# Nanobody substitutions against a PET191 N-terminal domain

A lysine stands between a pair of acidic residues and a run of leucines on one helix of the target, the N-terminal region of cytochrome c oxidase assembly protein PET191 from Cyclophyllidea. The binder is a 124-residue nanobody. All structures and binding outcomes here are predictions, with no affinity measurements behind them.

Target sequence: MFDSKYRGICEDQKVELLLCLLKSDCCQKLRKIPRDCLKEENFPRECTIARHNFDRCRAEIVSTPCTLFP

Starting nanobody: QVQLQESGGGLVQAGESLRLSCAASGGTSSISAMGWFRQAPGKEREFVASIYWKYGITYAMDFVKGRFTISRDNSKNTLYLQMNSLKPEDTAVYYCAAEKGVLLSGTGGDADYWGQGTQVTVSS

Modelled complex:
Amino acid sequence: MFDSKYRGICEDQKVELLLCLLKSDCCQKLRKIPRDCLKEENFPRECTIARHNFDRCRAEIVSTPCTLFP
Amino acid sequence: QVQLQESGGGLVQAGESLRLSCAASGGTSSISAMGWFRQAPGKEREFVASIYWKYGITYAMDFVKGRFTISRDNSKNTLYLQMNSLKPEDTAVYYCAAEKGVLLSGTGGDADYWGQGTQVTVSS
């Protein structure tokens, strides 16, 4: 059974970036997969804000002391 | 690790329907998304549709919208792709894929899991 309670760090930002990539010409017209659309030569300019938000979230996790997680 | 097995492919006439299944086994508890890709001879693999578990989001590419429906049966760890109104250009090997963790990080696709594929052939 799939675990519907999955909780990933930065999931909201990841989902927003993924949906932006899927709607972009990279995925829709060039029919590339989202992972390939993250490469700098393929990256859709309209997804820059979503990518920044995801990158910022990941950087905050690395630099933020976590007292709730061992 | 996660093992994915597709089934349900075959030969059909244009306008007919097929339902593909993808059974998942192994360490499935942290799968964040599953989806379908396809690859026609001589072409690159292309995304078809996915389900992202958080928020219950489903997404399908415009070239299949209205014809293909993605769904799941959590009790059976099974993903489905219902393909209606099939066209000869839908002829391809269809692959099931699963994601764990942050696939969009800089680490690439080492966390991706793929099935062996199932052939769908649509004759005119």
């Amino acid at each position: 059974m799939f675990d519907s309670k999955y909780r990933g760090i930065c999931e909201d930002q990841k989902v927003e970036l993924l949906l932006c990539l899927l709607k972009s010409d990279c995925c829709q017209k060039l029919r590339k997969i989202p992972r390939d659309c993250l490469k700098e030569e393929n990256f859709p300019r309209e997804c820059t804000i979503a990518r920044h938000n995801f990158d910022r979230c990941r950087a905050e996790i690395v630099s933020t002391p976590c007292t709730l997680f061992p | 690790q996660v093992q994915l097995q597709e089934s349900g492919g075959g030969l059909v006439q244009a306008g007919e329907s097929l339902r593909l299944s993808c059974a998942a086994s192994g360490g499935t508890s942290s799968i964040s998304a599953m989806g379908w890709f396809r690859q026609a001879p001589g072409k690159e693999r292309e995304f078809v549709a996915s389900i992202y578990w958080k928020y219950g989001i489903t997404y399908a590419m415009d070239f299949v919208k209205g014809r293909f429906t993605i769904s799941r049966d959590n009790s059976k760890n099974t993903l489905y792709l219902q393909m209606n109104s099939l066209k000869p250009e839908d002829t391809a090997v269809y692959y099931c894929a699963a994601e764990k963790g942050v696939l969009l990080s800089g680490t690439g696709g080492d966390a991706d899991y793929w099935g062996q594929g199932t052939q769908v052939t649509v004759s005119s």

Residues are numbered sequentially along each chain, without an antibody numbering scheme. Substitutions are always in the binder, and each variant is built on and compared with the best design so far.

## 1. S32A + Y52L

Ser32 in CDR1 and Tyr52 in CDR2 give way to nonpolar residues. Neither has an identifiable partner, because the starting nanobody cannot be placed reliably on the target. Predicted binding is reduced. The variant's position is also uncertain, so contacts cannot explain the loss, and the starting design stays.

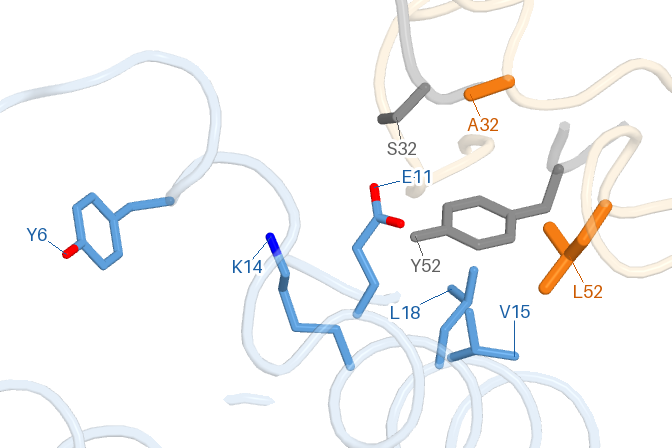
Y52L and S32A near target Tyr6, Lys14 and Leu18, with old side chains in gray, new ones in orange and target residues in blue. Each close-up shows one of several predicted models, with close polar atoms joined by dashes; only those that persist from model to model count as bonds in the text.

## 2. Y52F + K54R + G101E

In CDR2, Tyr52 loses its hydroxyl and Lys54 becomes arginine, while Gly101 in CDR3 gains an acidic side chain. None has assignable contacts beforehand. Predicted binding is essentially unchanged. No clear binding mode emerges, and the substitutions are not kept.

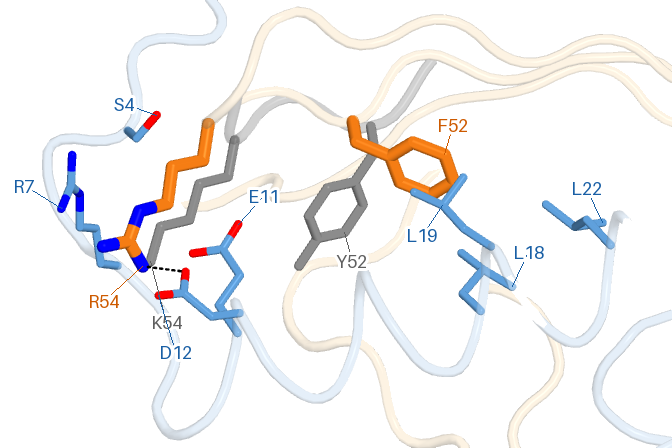
K54R and Y52F with target Glu11, Asp12, Leu18 and Leu19.

## 3. T28D + I57D + L104R + G109L

Charges replace Thr28 in CDR1, Ile57 in CDR2 and Leu104 in CDR3, and Gly109, also in CDR3, becomes leucine. Their original partners are unknown. The result is a predicted loss, leaving the starting design in place. Trading two hydrophobic side chains for charged ones may be costly, but there is no dependable complex to check this against.

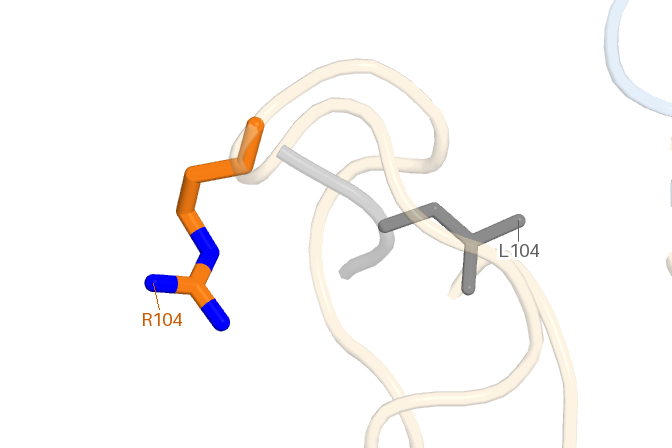
L104R, with the old binder laid onto the new pose and no target residue near enough to draw.

## 4. M34I + W53R + K54R + G109V

Met34 in CDR1 and Gly109 in CDR3 become branched hydrophobic residues, and Trp53 and Lys54 in CDR2 both become arginine. Again, no prior contacts can be assigned. Predicted binding is improved, making this the best design so far.

A defined interface now appears. Arg53 forms a salt bridge with target Glu11 and lies against target Phe2 and Tyr6, while Arg54 pairs with target Asp12. Ile34 meets target Met1 and Phe2, and Val109 meets target Leu38. Matching two arginines to adjacent acids plausibly orients the binder, though the four contributions cannot be separated.

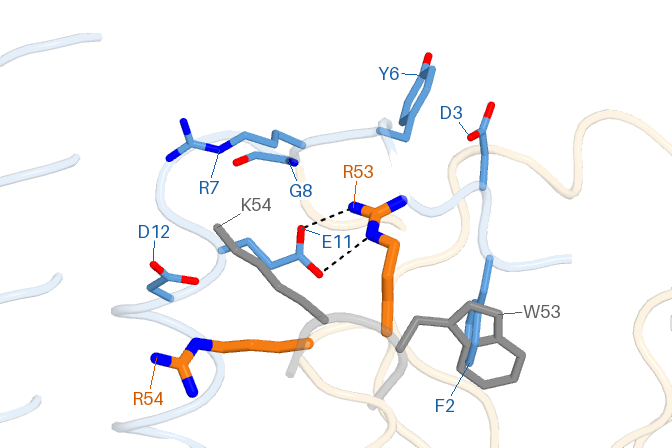
W53R and K54R with target Phe2, Tyr6, Glu11 and Asp12.

## 5. I34M + R53W + R54K + T107S

Three reversions remove Ile34 from target Met1 and Phe2 and the two arginines from target Glu11 and Asp12. Thr107 in CDR3, which grazes target Arg35, becomes serine. A predicted loss follows, and the variant is set aside. The binding mode is no longer defined even though Val109 remains, suggesting that it depends on one or more of Ile34, Arg53 and Arg54.

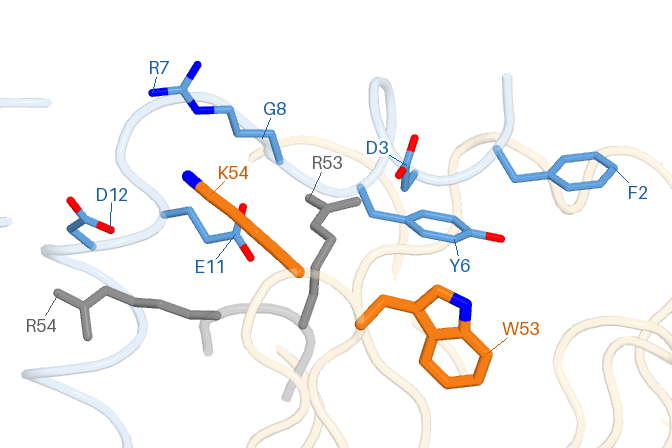
R53W and R54K with target Phe2, Tyr6, Glu11 and Asp12.

## 6. Y59R + G101W

Tyr59 in CDR2 rests on target Leu19, Leu22 and Lys23 and hydrogen-bonds to target Gln28. Gly101 only brushes target Gly8, Ile9 and Lys14. Replacing them brings a large predicted loss, and the variant cannot be placed with confidence. Arginine probably suits two leucines and a lysine poorly, although the bulk of tryptophan could also be responsible.

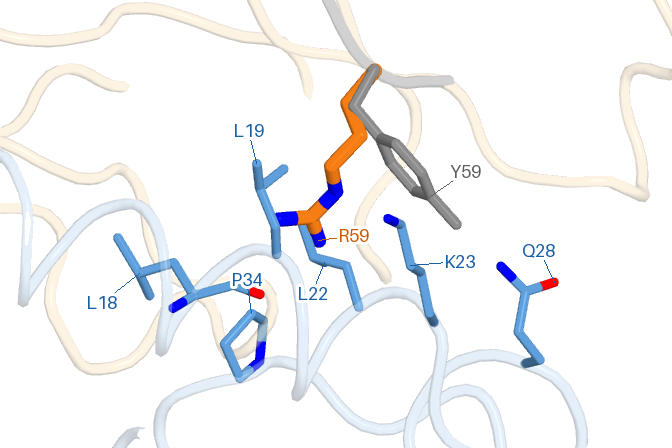
Y59R, with the variant laid onto the earlier design's pose beside target Leu19, Leu22, Lys23 and Gln28.

## 7. Y59H + L103Q + L104V

Histidine replaces Tyr59 on the same target patch. In CDR3, glutamine replaces Leu103, which lightly contacts target Lys14, Phe54 and Arg58, and valine replaces Leu104, which sits against target Leu18. Predicted binding is reduced, with no reliable complex to inspect. All three substitutions remove nonpolar surface, a plausible handicap against a leucine-rich helix.

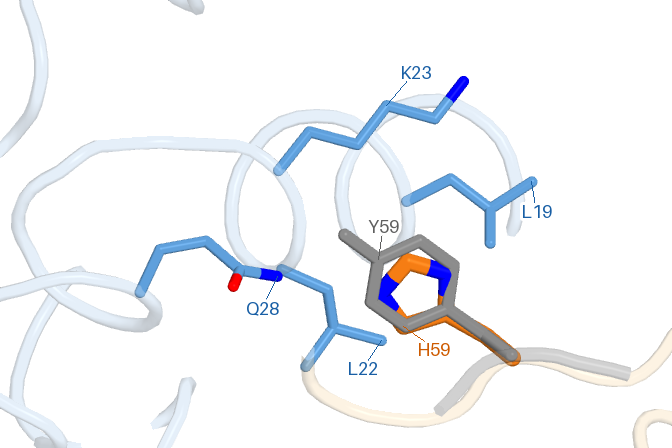
Y59H with target Leu19, Leu22, Lys23 and Gln28.

## 8. Y52F + G101E

Two substitutions from variant 2 return. Tyr52 now lies against target Leu18, and Gly101 skims target Gly8, Ile9 and Lys14. The pair gives a predicted gain and is carried forward.

Phe52 reaches both Leu18 and Leu19 of the target, which should suit a fully nonpolar ring. Glu101 hydrogen-bonds to target Tyr6 and contacts target Gly8. Elsewhere, binder Ser32 gains a hydrogen bond to target Lys14. The contrast with variant 2 suggests that the pair helps only once other residues establish the interface.

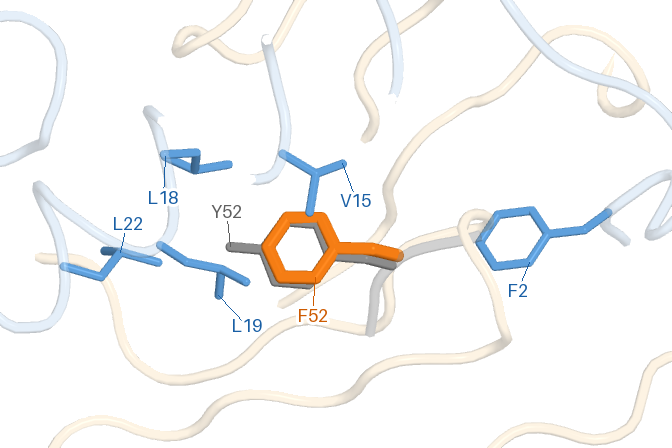
Y52F with target Val15, Leu18, Leu19 and Leu22.

## 9. E99D + L103Y

In CDR3, Glu99, which forms a salt bridge with target Lys14, is shortened, and Leu103, now against target Ile9, becomes tyrosine. Predicted binding is improved, and both substitutions are kept.

Asp99 has no persistent target contact, and Tyr103 only grazes target Leu18, Pro34 and Arg35. The benefit may be indirect, through a resettling of the loop: binder Val102 gains contact with target Leu18, and binder Leu104 with target Leu17 and Leu18. That packing could outweigh the lost salt bridge.

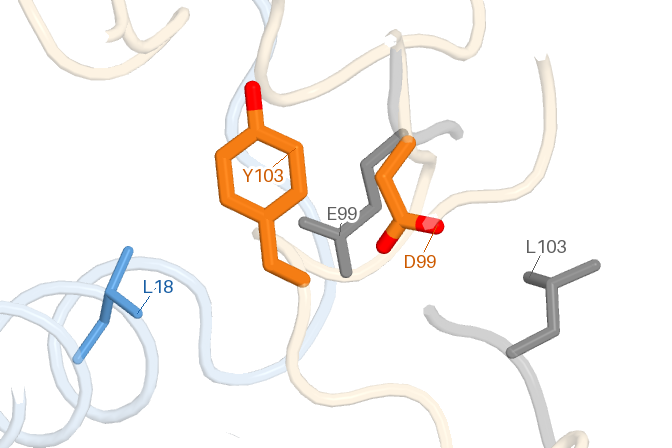
L103Y and E99D near target Leu18, with the old binder laid onto the new pose.

## 10. S32D + T107S + D110A

Ser32 makes marginal contact with target Glu11, as Thr107 does with target Arg35, while Asp110 in CDR3 lies against target Ile33. Substituting all three yields a predicted gain and a new best design so far.

Asp32 forms a salt bridge with target Lys14, while Ser107 and Ala110 keep their predecessors' partners. Binder Arg53 adds a hydrogen bond to the backbone of target Asp3. Both the new charge pair and the removal of a carboxylate from beside an isoleucine could contribute.

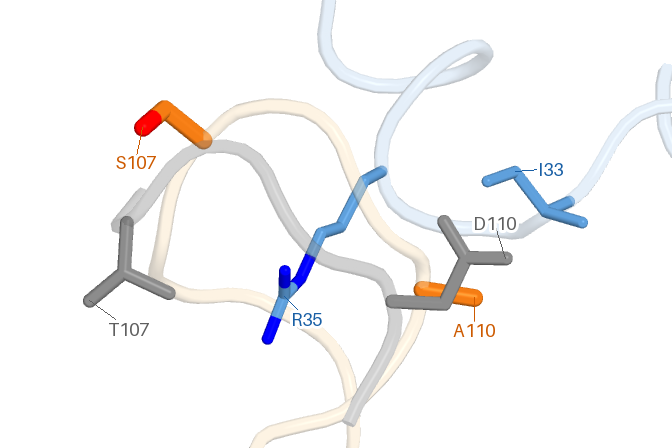
D110A and T107S with target Ile33 and Arg35.

## 11. Y59Q + E101S + V109I

This variant replaces Tyr59 on its leucine patch, Glu101, now paired with target Lys14, and Val109, whose backbone hydrogen-bonds to target Arg35. Predicted binding is greatly reduced.

The binder shifts. Gln59 still meets target Leu22 and Lys23 but loses Leu19 and Gln28, and Ser101 makes only glancing contacts. Ile109 reaches target Leu17, Leu18, Leu38 and Phe54, yet this apparently cannot make up for the missing ring and salt bridge.

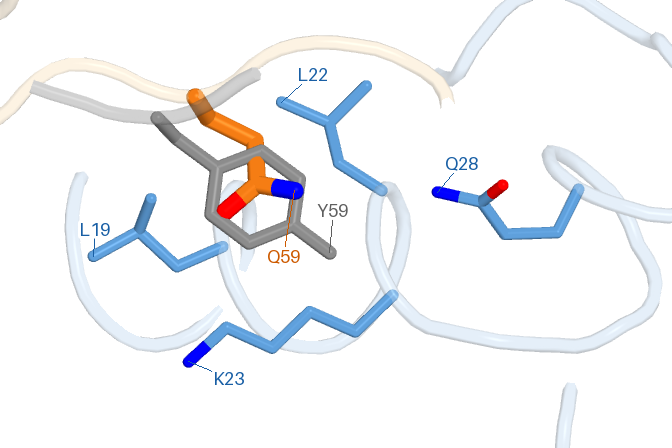
Y59Q with target Leu19, Leu22, Lys23 and Gln28.

## 12. Y55R + S105A

Tyr55 in CDR2 has no lasting target contact, and Ser105 in CDR3 just reaches target Arg35. Changing them produces a predicted loss. Neither new residue engages the target, so direct contacts do not explain it. The effect may be indirect: among other rearrangements, binder Arg53 loses its bond to target Asp3, and binder Met61 leaves target Leu22.

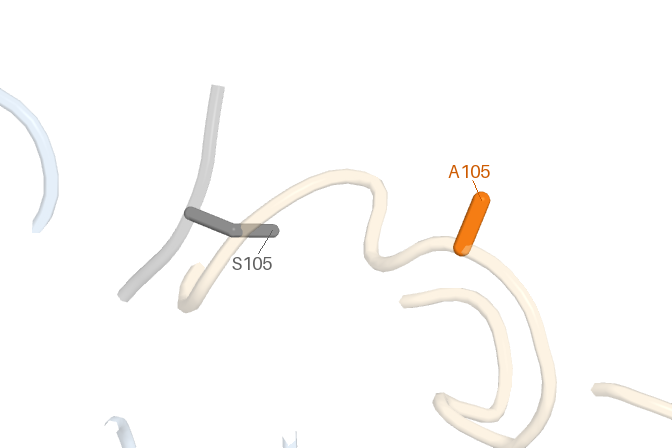
S105A, with the old binder laid onto the new pose and no target residue near enough to draw.

## 13. A33R + Y59T

Arginine replaces Ala33 in CDR1, at the edge of target Phe2, and threonine replaces Tyr59, which spans target Leu19, Leu22, Lys23 and Gln28. The predicted loss is large, and the binder's placement becomes uncertain. Threonine is probably too short to cover the patch, though a long, charged residue at position 33 might be disruptive by itself.

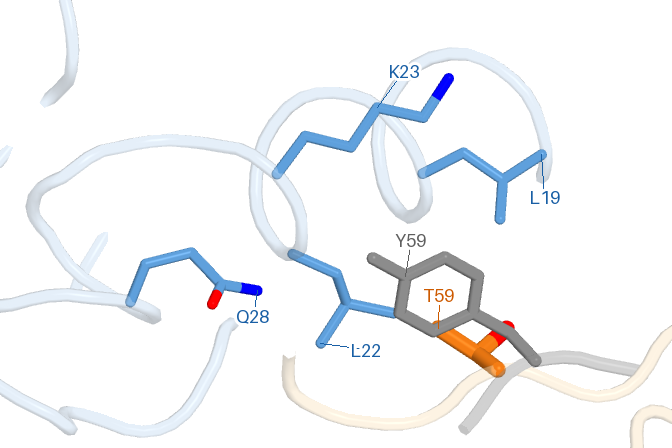
Y59T with target Leu19, Leu22, Lys23 and Gln28.

## 14. R53G + Y59Q + L104N + A111E

Arg53 engages target Phe2, Asp3, Tyr6 and Glu11, Tyr59 covers its usual patch, and Leu104 sits among target Leu17, Leu18 and Leu38. Ala111 in CDR3 has no regular partner. With all four replaced, predicted binding is sharply reduced.

In the shifted complex, Gly53 cannot form the salt bridge, Gln59 keeps the packing but lacks the bond to target Gln28, and neither Asn104 nor Glu111 holds a contact. Binder Arg54 also loses its packing against the target's acidic pair. Several anchors are likely weakened at once.

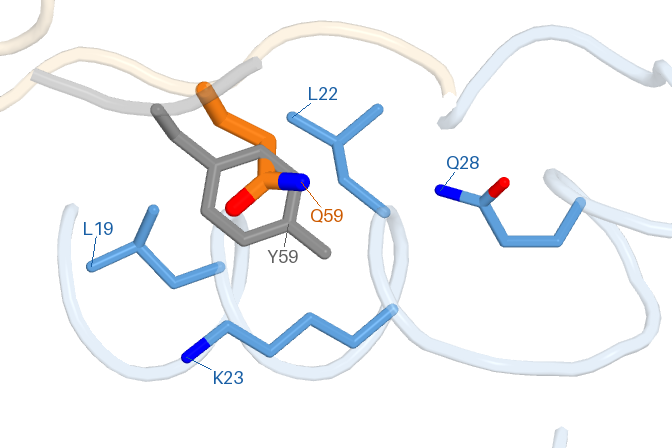
Y59Q beside target Leu19, Leu22, Lys23 and Gln28.

## 15. D99E + D112L

Asp99 reverts to glutamate and Asp112 becomes leucine; neither CDR3 aspartate consistently touches the target. Predicted binding is reduced.

Glu99 regains its salt bridge with target Lys14, and Leu112 brushes target Arg35. However, the binder moves, bringing its Asp32 close to the like charge of target Glu11 and taking its Val102 off target Lys14. With Asp32 and Glu101 already serving that lysine, another acid may simply compete, although D112L could share the blame.

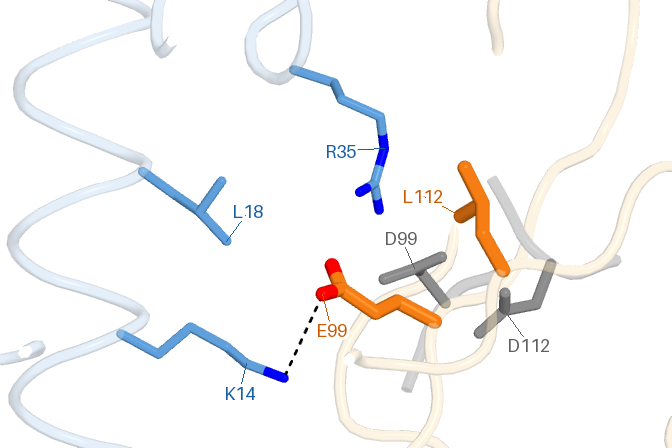
D99E and D112L with target Lys14, Leu18 and Arg35.

## 16. S29K + Y59D + L104K

Charged residues replace Ser29 in CDR1, which skims target Asp3, and Tyr59 and Leu104, which both cover target leucines. The outcome is a large predicted loss, without a trustworthy binding mode. The likely cause is the cost of stripping water from charged groups to set them against nonpolar side chains.

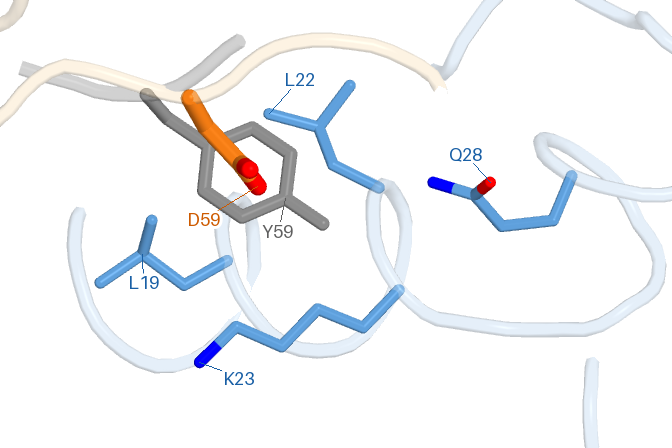
Y59D with target Leu19, Leu22, Lys23 and Gln28.

## 17. R54K + E101Q

Lysine replaces Arg54, which lies along target Glu11, Asp12 and Val15 and forms a salt bridge with Asp12. Glutamine replaces Glu101, a partner of target Lys14. Together they give a predicted loss.

The binder shifts, and Lys54 keeps the salt bridge but approaches the positive charge of target Arg7. Gln101 rests on target Tyr6, while binder Asp99 takes over the pairing with Lys14. Binder Val102 and Leu104 lose contact with target Leu18 and Leu17, respectively, which may account for the decline.

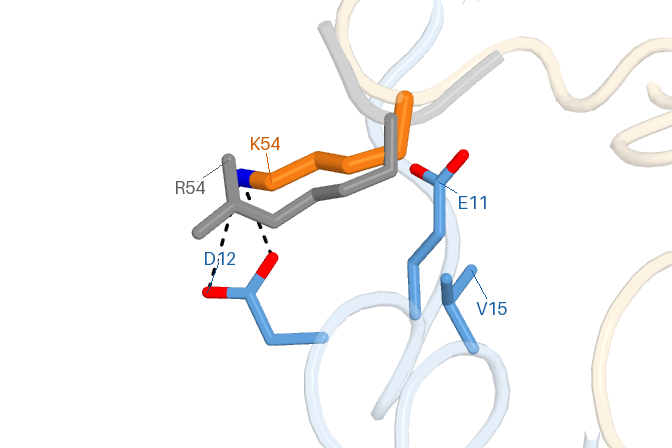
R54K with target Glu11, Asp12 and Val15.

## 18. D32N + R54K

Asp32, paired with target Lys14, becomes a neutral amide, and Arg54, paired with target Asp12, again becomes lysine. Predicted binding is reduced.

Lys54 preserves the arginine's contacts and adds a backbone hydrogen bond to target Glu11, whereas Asn32 only grazes target Phe2, Glu11 and Lys14. The missing salt bridge is the more visible explanation, but a cost from lysine cannot be excluded.

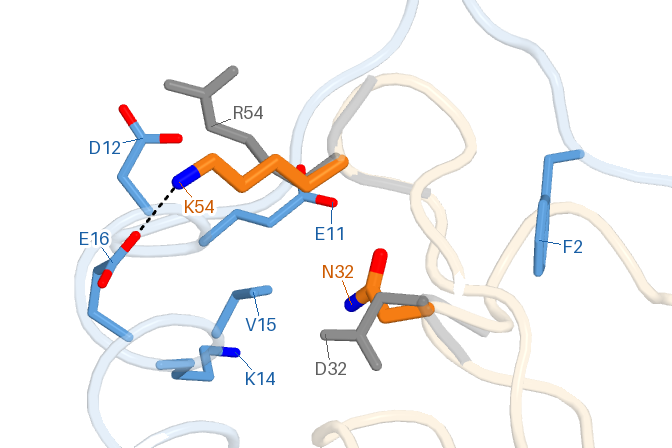
R54K and D32N with target Glu11, Asp12, Lys14 and Val15.

## The final design and what the target favors

The best design overall is variant 10, with a large predicted gain over the start. It carries S32D + M34I + Y52F + W53R + K54R + E99D + G101E + L103Y + T107S + G109V + D110A, and its interface is modelled with confidence.

Final nanobody: QVQLQESGGGLVQAGESLRLSCAASGGTSSIDAIGWFRQAPGKEREFVASIFRRYGITYAMDFVKGRFTISRDNSKNTLYLQMNSLKPEDTAVYYCAADKEVYLSGSGVAADYWGQGTQVTVSS

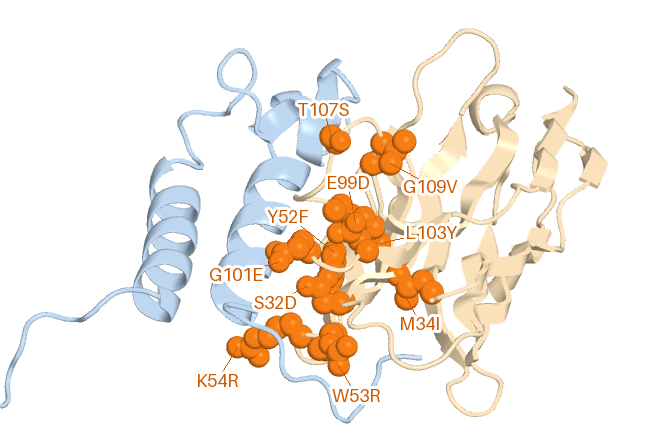
The final complex, with the target in pale blue, the binder in pale orange and side chains that differ from the start as orange spheres.

The predictions favor a binder that matches the charged end of the target helix. Arg53 and Arg54 pair with target Glu11 and Asp12, while Asp32 and Glu101 share target Lys14. Nearby, nonpolar Ile31 and Ile34 cover target Phe2.

Along the target's leucines, the predictions favor aromatic and aliphatic side chains: Phe52 and Val102 on target Leu18, Leu104 among target Leu17, Leu18 and Leu38, and Tyr59 across target Leu19, Leu22 and Lys23, with a hydrogen bond to target Gln28. Every variant lacking Tyr59 shows a predicted loss, usually large, although none changes it alone. Framework Phe47 and Met61 extend this cover at target Leu22, and Phe37 joins Ala110 of CDR3 on target Ile33.

Since all substitutions come in groups, the cautions are inferences. The predictions disfavor charged or smaller polar residues at binder positions 59 and 104, neutralizing positions 32 or 101, and replacing the arginines at 53 or 54. They also argue against adding a salt bridge from position 99 when it comes at the expense of CDR3 packing.